The target was a carboxypeptidase regulatory-like domain-containing protein from Filimonas. The site lay across several strands and neighboring loops, where aromatic and aliphatic side chains mixed with polar and charged ones.

Target sequence: MIMSITDSYRFVPYTIKGSVVAASDQRPLEKVYVSAVMGEEEALTDKNGNFELHTWQHLPITVQVVHADFVSEKVVLTDVSEKQVFRLRKK

The binder was a 116-residue nanobody, numbered here sequentially rather than by an antibody scheme.

Starting sequence: QVQLQESGGGLVQPGGSLRLSCAASGDVSSVVVVGWYRQSPGKQRELVATILSDGSTNHVYSVKGRFTISRENAKNAWYLQMNSLKPEDTGVYYCHAFGYSGVRSWGQGTQVTVSS

At the outset, the binder's CDR1 loop rested on target Y33, CDR2 covered target M38 and V66, and CDR3 reached target K31, E42 and L44. All structures and binding effects came from computation, not from experiment. Each step mutated the parent sequence, meaning the best design up to that point, and only improvements were carried forward.

## Step 1: V32A+F98D

Given V32A+F98D, the variant was expected to fall far short of the parent sequence in binding. Binder V32 in CDR1 had packed against target Y33, and binder F98 in CDR3 against target Y33, E42, A43 and L44. The variant could not be placed reliably. Lost nonpolar surface and a new negative charge near target E42 were plausible causes, though their effects could not be separated.

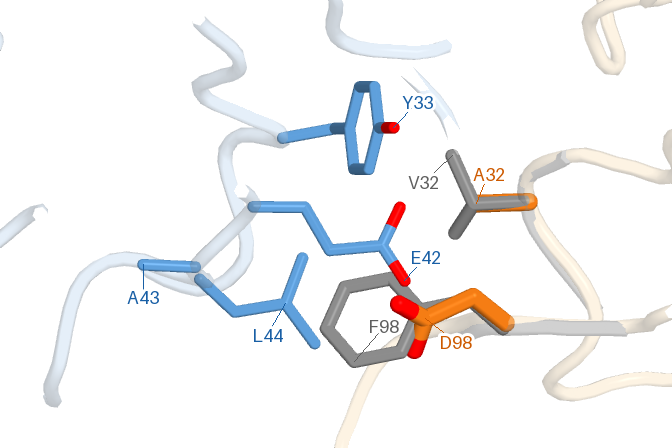
V32A+F98D, overlaid on the parent's pose, with old side chains in gray, new ones in orange, and target Y33, E42, A43 and L44 in blue. Only one of the repeated predictions is pictured each time, with dashes for its possible hydrogen bonds; the text counts only contacts that most of the models share.

## Step 2: D54T

The bottom line on D54T was essentially unchanged predicted binding. In CDR2, D54 had hydrogen-bonded to target S72, whereas threonine only grazed target V66 and S72. Binder Y100 also lost its hydrogen bond to the target K31 backbone. Neither bond appeared essential, and the parent sequence stood.

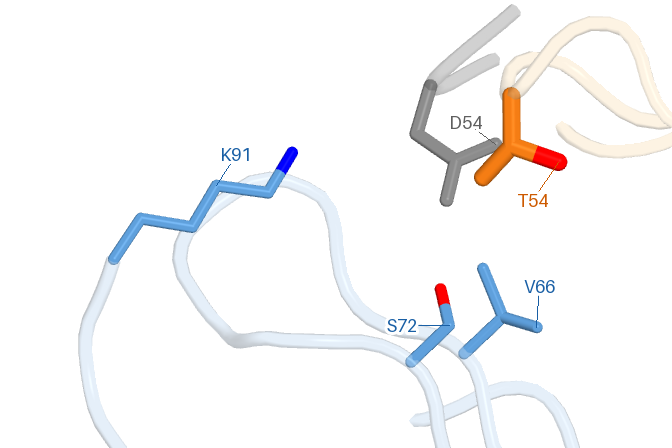
D54T beside target V66, S72 and K91.

## Step 3: T50K+L52P

When T50K+L52P was introduced, binding was predicted to weaken sharply. Both CDR2 residues had leaned on target M38, with binder L52 also reaching target V66, and no dependable pose remained. Lysine may have brought a charge into a nonpolar contact, or proline may have distorted the backbone.

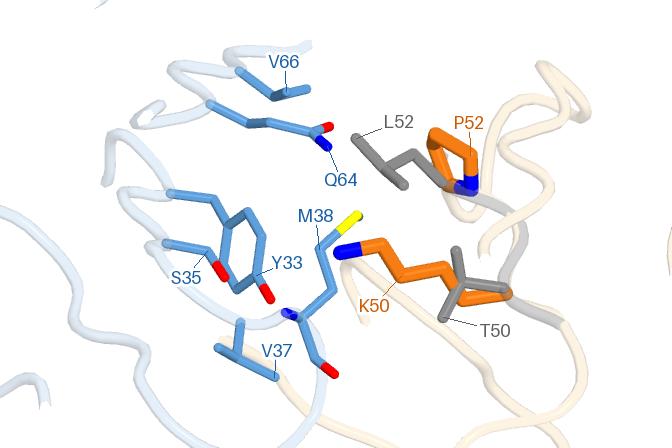
T50K+L52P, overlaid on the parent's pose, near target Y33, M38, Q64 and V66.

## Step 4: F98R+Y100R

Against this target, F98R+Y100R was modelled as a far worse binder than the parent sequence. In CDR3, F98 had covered the patch around target Y33 and L44, while Y100 had touched target K31 and L44 and bonded to the K31 backbone. No convincing complex emerged. Flexible, charged arginines were probably poor substitutes for the rings, although neither mutation was tried alone.

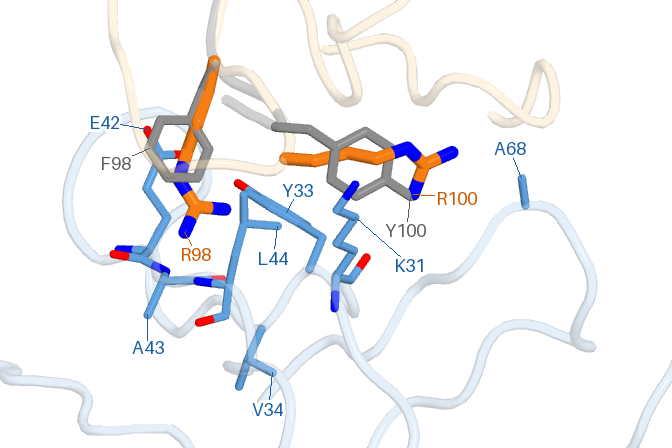
F98R+Y100R, overlaid on the parent's pose, near target K31, Y33, E42 and L44.

## Step 5: G99Y

Given G99Y, the variant was expected to surpass the parent sequence by a wide margin, and it became the new parent. This CDR3 position only brushed target L44 both before and after, but its surroundings changed. Binder Y100 left target K31 for the loop residues H67 and A68, binder framework residue L47 met target E40, and binder F98 released target A43. The benefit was therefore probably indirect: replacing a flexible glycine may have favored a better-fitting loop shape.

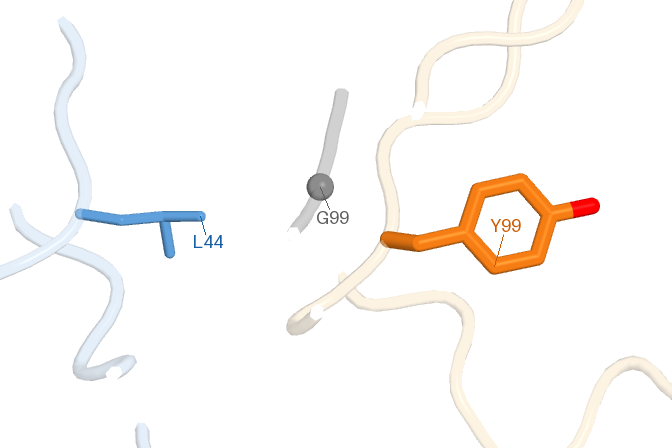
G99Y beside target L44.

## Step 6: S53F

For S53F, the bottom line was about the same predicted binding, so it was not kept. In CDR2, serine had scarcely reached target V66, while phenylalanine lay against target V66, H67 and A68. Binder Y100, however, lost its hold on target H67 and A68. One ring apparently replaced another on the same patch, for no net gain.

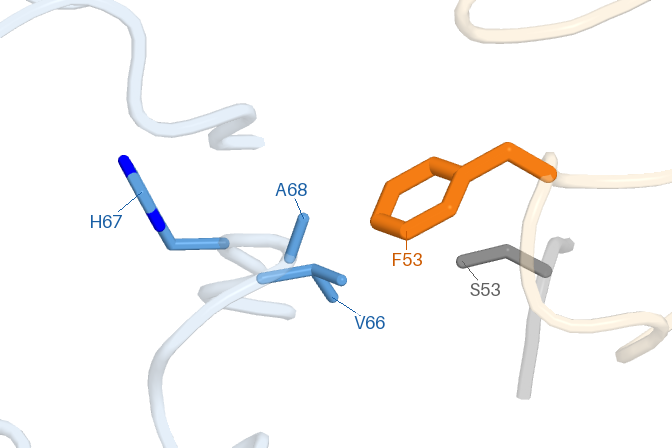
S53F beside target V66, H67 and A68.

## Step 7: G102Y

With G102Y in the binder, binding was predicted to weaken. This CDR3 glycine had only skimmed target L44, whereas tyrosine packed against that residue and hydrogen-bonded to its backbone. Meanwhile, binder F98 lost contact with target E42. The new interactions may have come at the expense of a loop shape that glycine allowed.

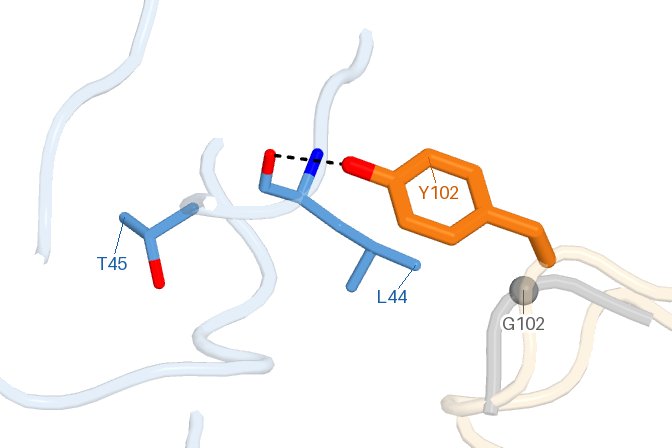
G102Y beside target L44 and T45.

## Step 8: S53G

The S53G variant was computed to be about as good a binder as the parent sequence, which stayed in place. Serine's faint contact with target V66 disappeared. Binder L47 gained contact with target G39 and binder T50 bonded to the target M38 backbone, while binder F98 slipped off target E42. With both phenylalanine and glycine tolerated, binder position 53 seemed permissive.

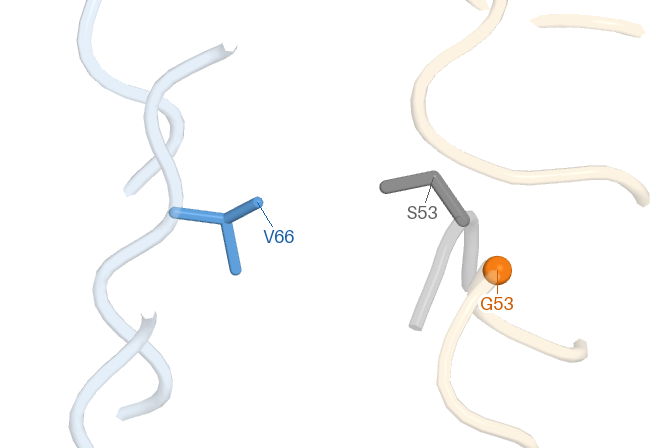
S53G near target V66.

## Step 9: V32H+F98W

Given V32H+F98W, binding was expected to fall far below that of the parent sequence. Binder V32 and F98 had shared target Y33, with F98 also touching target E42 and L44, but the variant had no trustworthy pose. Larger side chains may have crowded a snug fit, even though binder position 98 stayed aromatic. Either mutation could have been responsible.

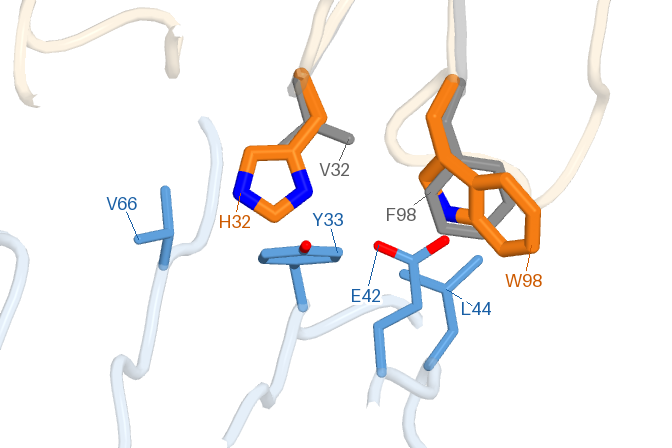
V32H+F98W, overlaid on the parent's pose, near target Y33, E42, L44 and V66.

## Step 10: R104F

The verdict on R104F was much poorer predicted binding. In CDR3, R104 had formed a salt bridge with E42 on a target strand. Phenylalanine hardly touched that glutamate, and the binder shifted on the target. A neutral ring offers a carboxylate no opposite charge, so the result suggested that the salt bridge had helped anchor the pose.

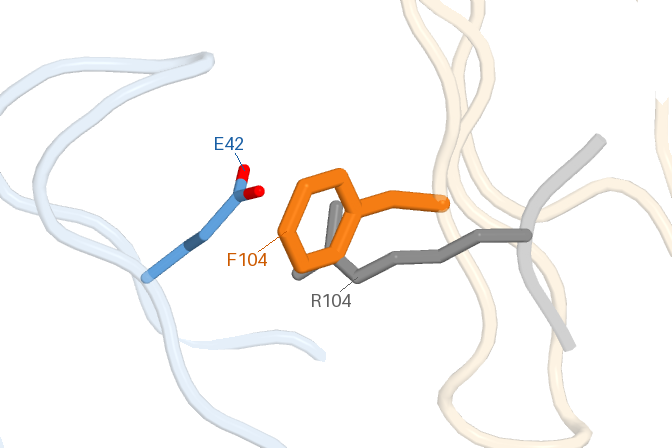
R104F beside target E42.

## Step 11: S56N

When S56N was introduced, binding was predicted to improve, and the mutation joined G99Y in the parent sequence. The CDR2 serine had sat at the fringe of target M38, Q64 and K74. Asparagine made a hydrogen bond to target Q64. Its amide, which can both donate and accept hydrogen bonds, probably spanned a gap too wide for serine.

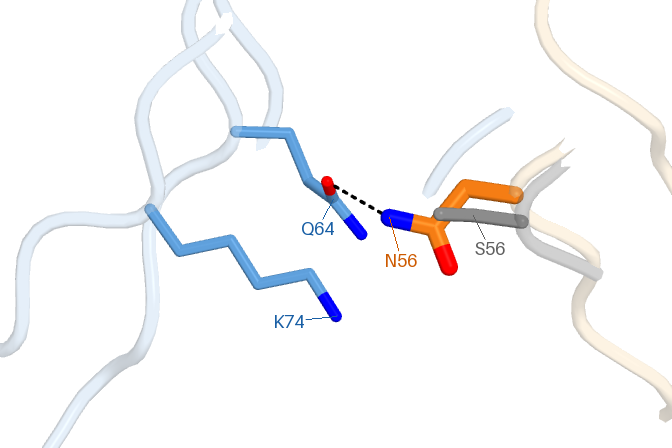
S56N beside target Q64 and K74.

## Step 12: Y100F

Toward the target, Y100F was modelled as about as good a binder as the parent sequence, and it was not adopted at this step. Phenylalanine kept the CDR3 tyrosine's contacts with target H67 and A68 and added target V66. The ring seemed to do the work, with the hydroxyl dispensable.

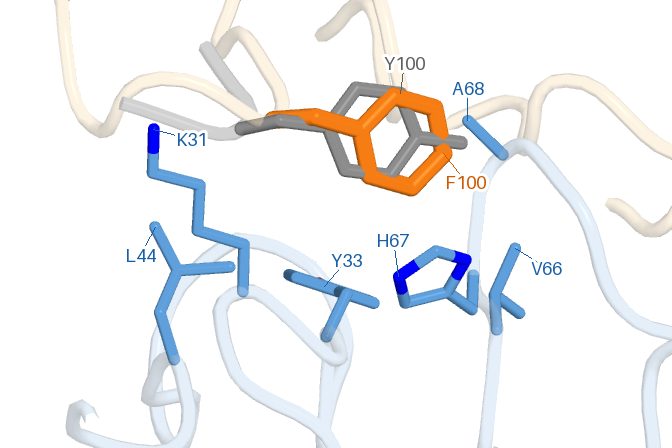
Y100F among target K31, Y33, L44, V66, H67 and A68.

## Step 13: Y100N

Given Y100N, the variant was expected to trail the parent sequence badly. Asparagine touched target K31 instead of H67 and A68, and binder N56 lost its bond to target Q64. Set beside Y100F, this suggested that a small polar side chain could not replace a broad ring against that target loop.

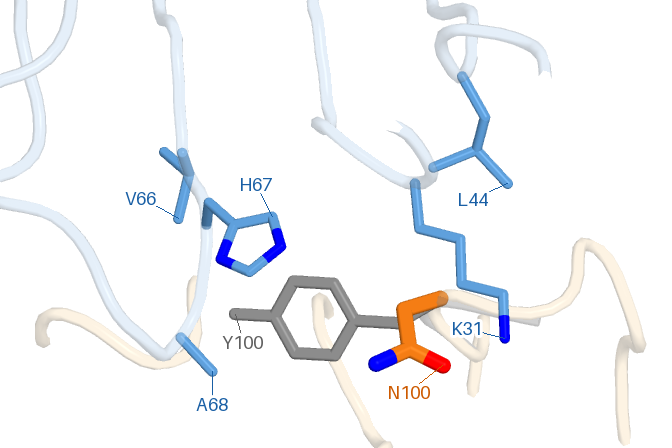
Y100N among target K31, L44, V66, H67 and A68.

## Step 14: G102H

The bottom line on G102H was far weaker predicted binding. Histidine packed against target L44, which glycine had merely grazed, so the contacts did not explain the loss. As with G102Y, CDR3 may have needed glycine's small size or backbone freedom.

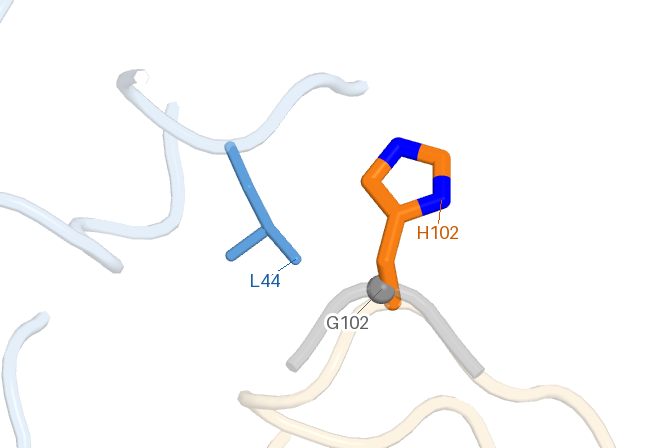
G102H beside target L44.

## Step 15: R104K

With R104K in the binder, binding was predicted to weaken. Lysine preserved the positive charge, yet the salt bridge to target E42 vanished and no stable contact replaced it. Charge alone thus seemed insufficient, and arginine's longer reach and forked guanidinium group probably mattered.

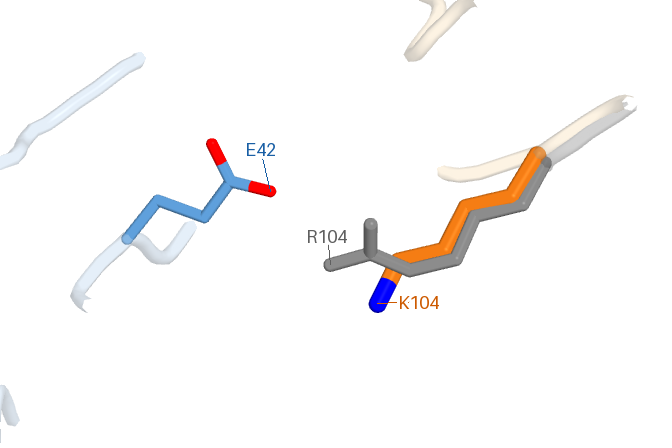
R104K near target E42.

## Step 16: T50I+S101A

The T50I+S101A variant was computed to be a far worse binder than the parent sequence. In CDR2, isoleucine kept threonine's contact with target M38. In CDR3, alanine met target D46, whereas serine had brushed target L44.

The whole pose moved: binder V32 left target Y33 for K31 and L44, binder L47 slid from target E40 to G39, and binder N56 lost its bond to target Q64. That displacement probably caused the loss, but it could not be assigned to either mutation.

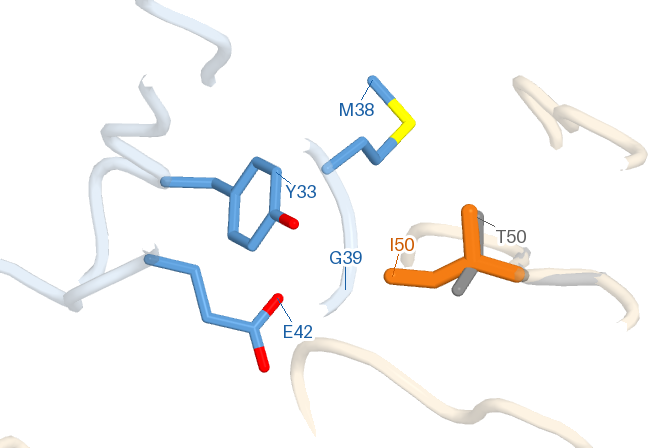
T50I near target Y33, M38, G39 and E42, with the parent overlaid on the new pose.

## Step 17: N58S

Given N58S, the variant was expected roughly to equal the parent sequence in binding, so asparagine stayed. In CDR2, N58 had rested on target M38, which the shorter serine scarcely reached. That contact apparently contributed little.

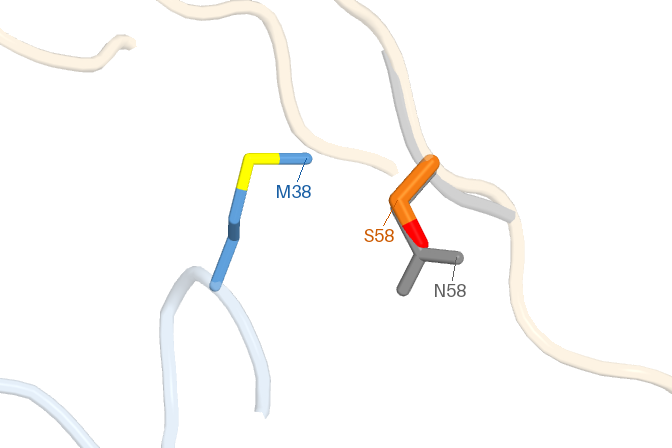
N58S beside target M38.

## Step 18: T50W

The upshot of T50W was much poorer predicted binding. Like threonine, tryptophan lay against target M38. Binder Y37 gained a hydrogen bond to that residue's backbone, and binder R104 added packing against target E42. However, binder L47, L52 and N56 lost their respective contacts with target E40, Y33 and Q64. Every larger residue tried at binder position 50 had accompanied a large loss, suggesting limited room, although only tryptophan was tested alone.

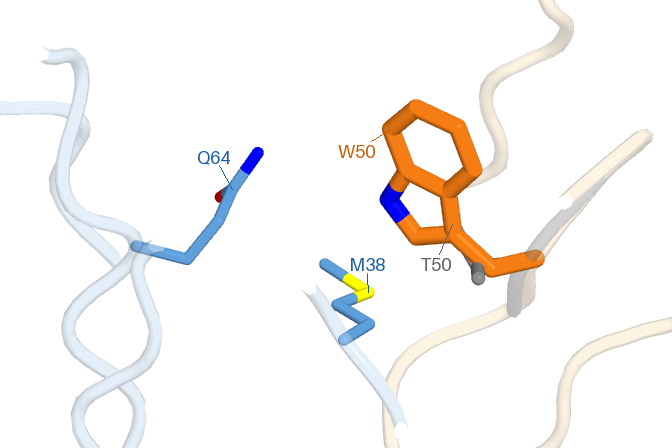
T50W near target M38 and Q64, with the parent overlaid on the new pose.

## Step 19: D54N+Y100F

When D54N+Y100F was introduced, binding was predicted to improve, and both mutations were kept. In CDR2, N54 still packed against target S72 but lacked aspartate's hydrogen bond. In CDR3, F100 added target V66 to H67 and A68.

Y100F alone had been neutral on this same parent, so D54N made the difference, at least alongside F100. The contacts did not show why. Simply removing the charge was an incomplete explanation, because D54T had done that on an earlier parent without benefit.

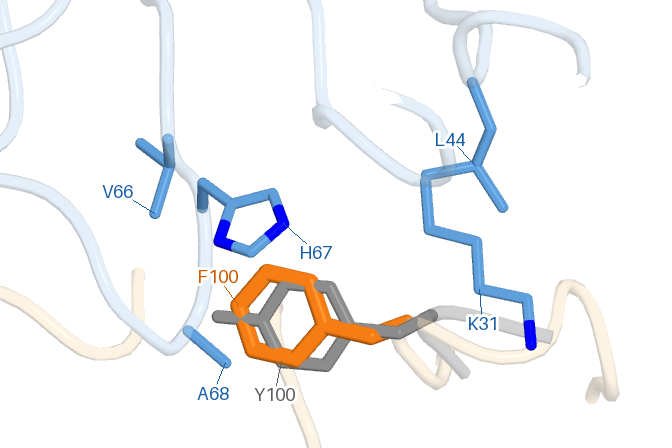
Y100F among target K31, L44, V66, H67 and A68.

## The resulting design

The best design overall carried D54N+S56N+G99Y+Y100F. It was predicted to bind far better than the starting nanobody, and its interface was modelled with confidence.

Final sequence: QVQLQESGGGLVQPGGSLRLSCAASGDVSSVVVVGWYRQSPGKQRELVATILSNGNTNHVYSVKGRFTISRENAKNAWYLQMNSLKPEDTGVYYCHAFYFSGVRSWGQGTQVTVSS

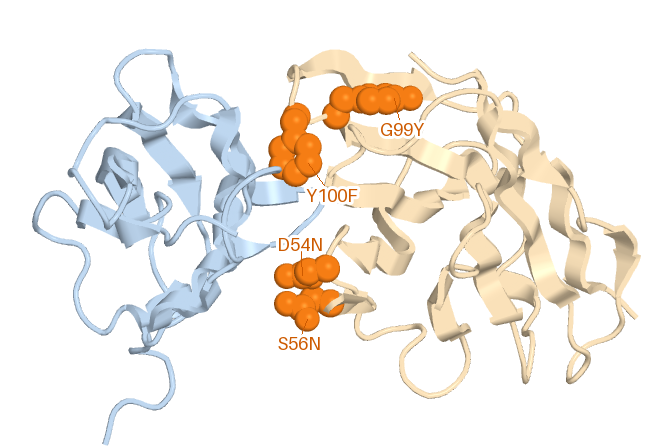
The final complex, with the target in pale blue, the binder in pale orange, and side chains that differ from the start as orange spheres.

The predictions favored a closely fitted, largely nonpolar center. Binder V32, V33, L52 and F98 gathered around target Y33, with F98 extending to target E42 and L44, while the compact binder T50 sat on target M38. Binder framework residues Y37 and L47 met target G39 and E40. Binder positions 32, 52 and 98 were mutated only in pairs, so their individual requirements remained uncertain.

Around that center, the predictions favored a binder with arginine at 104 for target E42, asparagine at 56 for target Q64, and an aromatic ring at 100 for target H67 and A68. Asparagine at 54, beside target S72, helped in combination with binder F100. Within CDR3, tyrosine was preferred at 99 and glycine at 102, probably for loop shape, while CDR2 positions 53 and 58 tolerated the changes tried.

The changes to avoid in the binder, according to these predictions, were bulk at 50 or 102, a small polar residue at 100, replacement of R104 even by lysine, and paired changes in size or charge at the nonpolar center.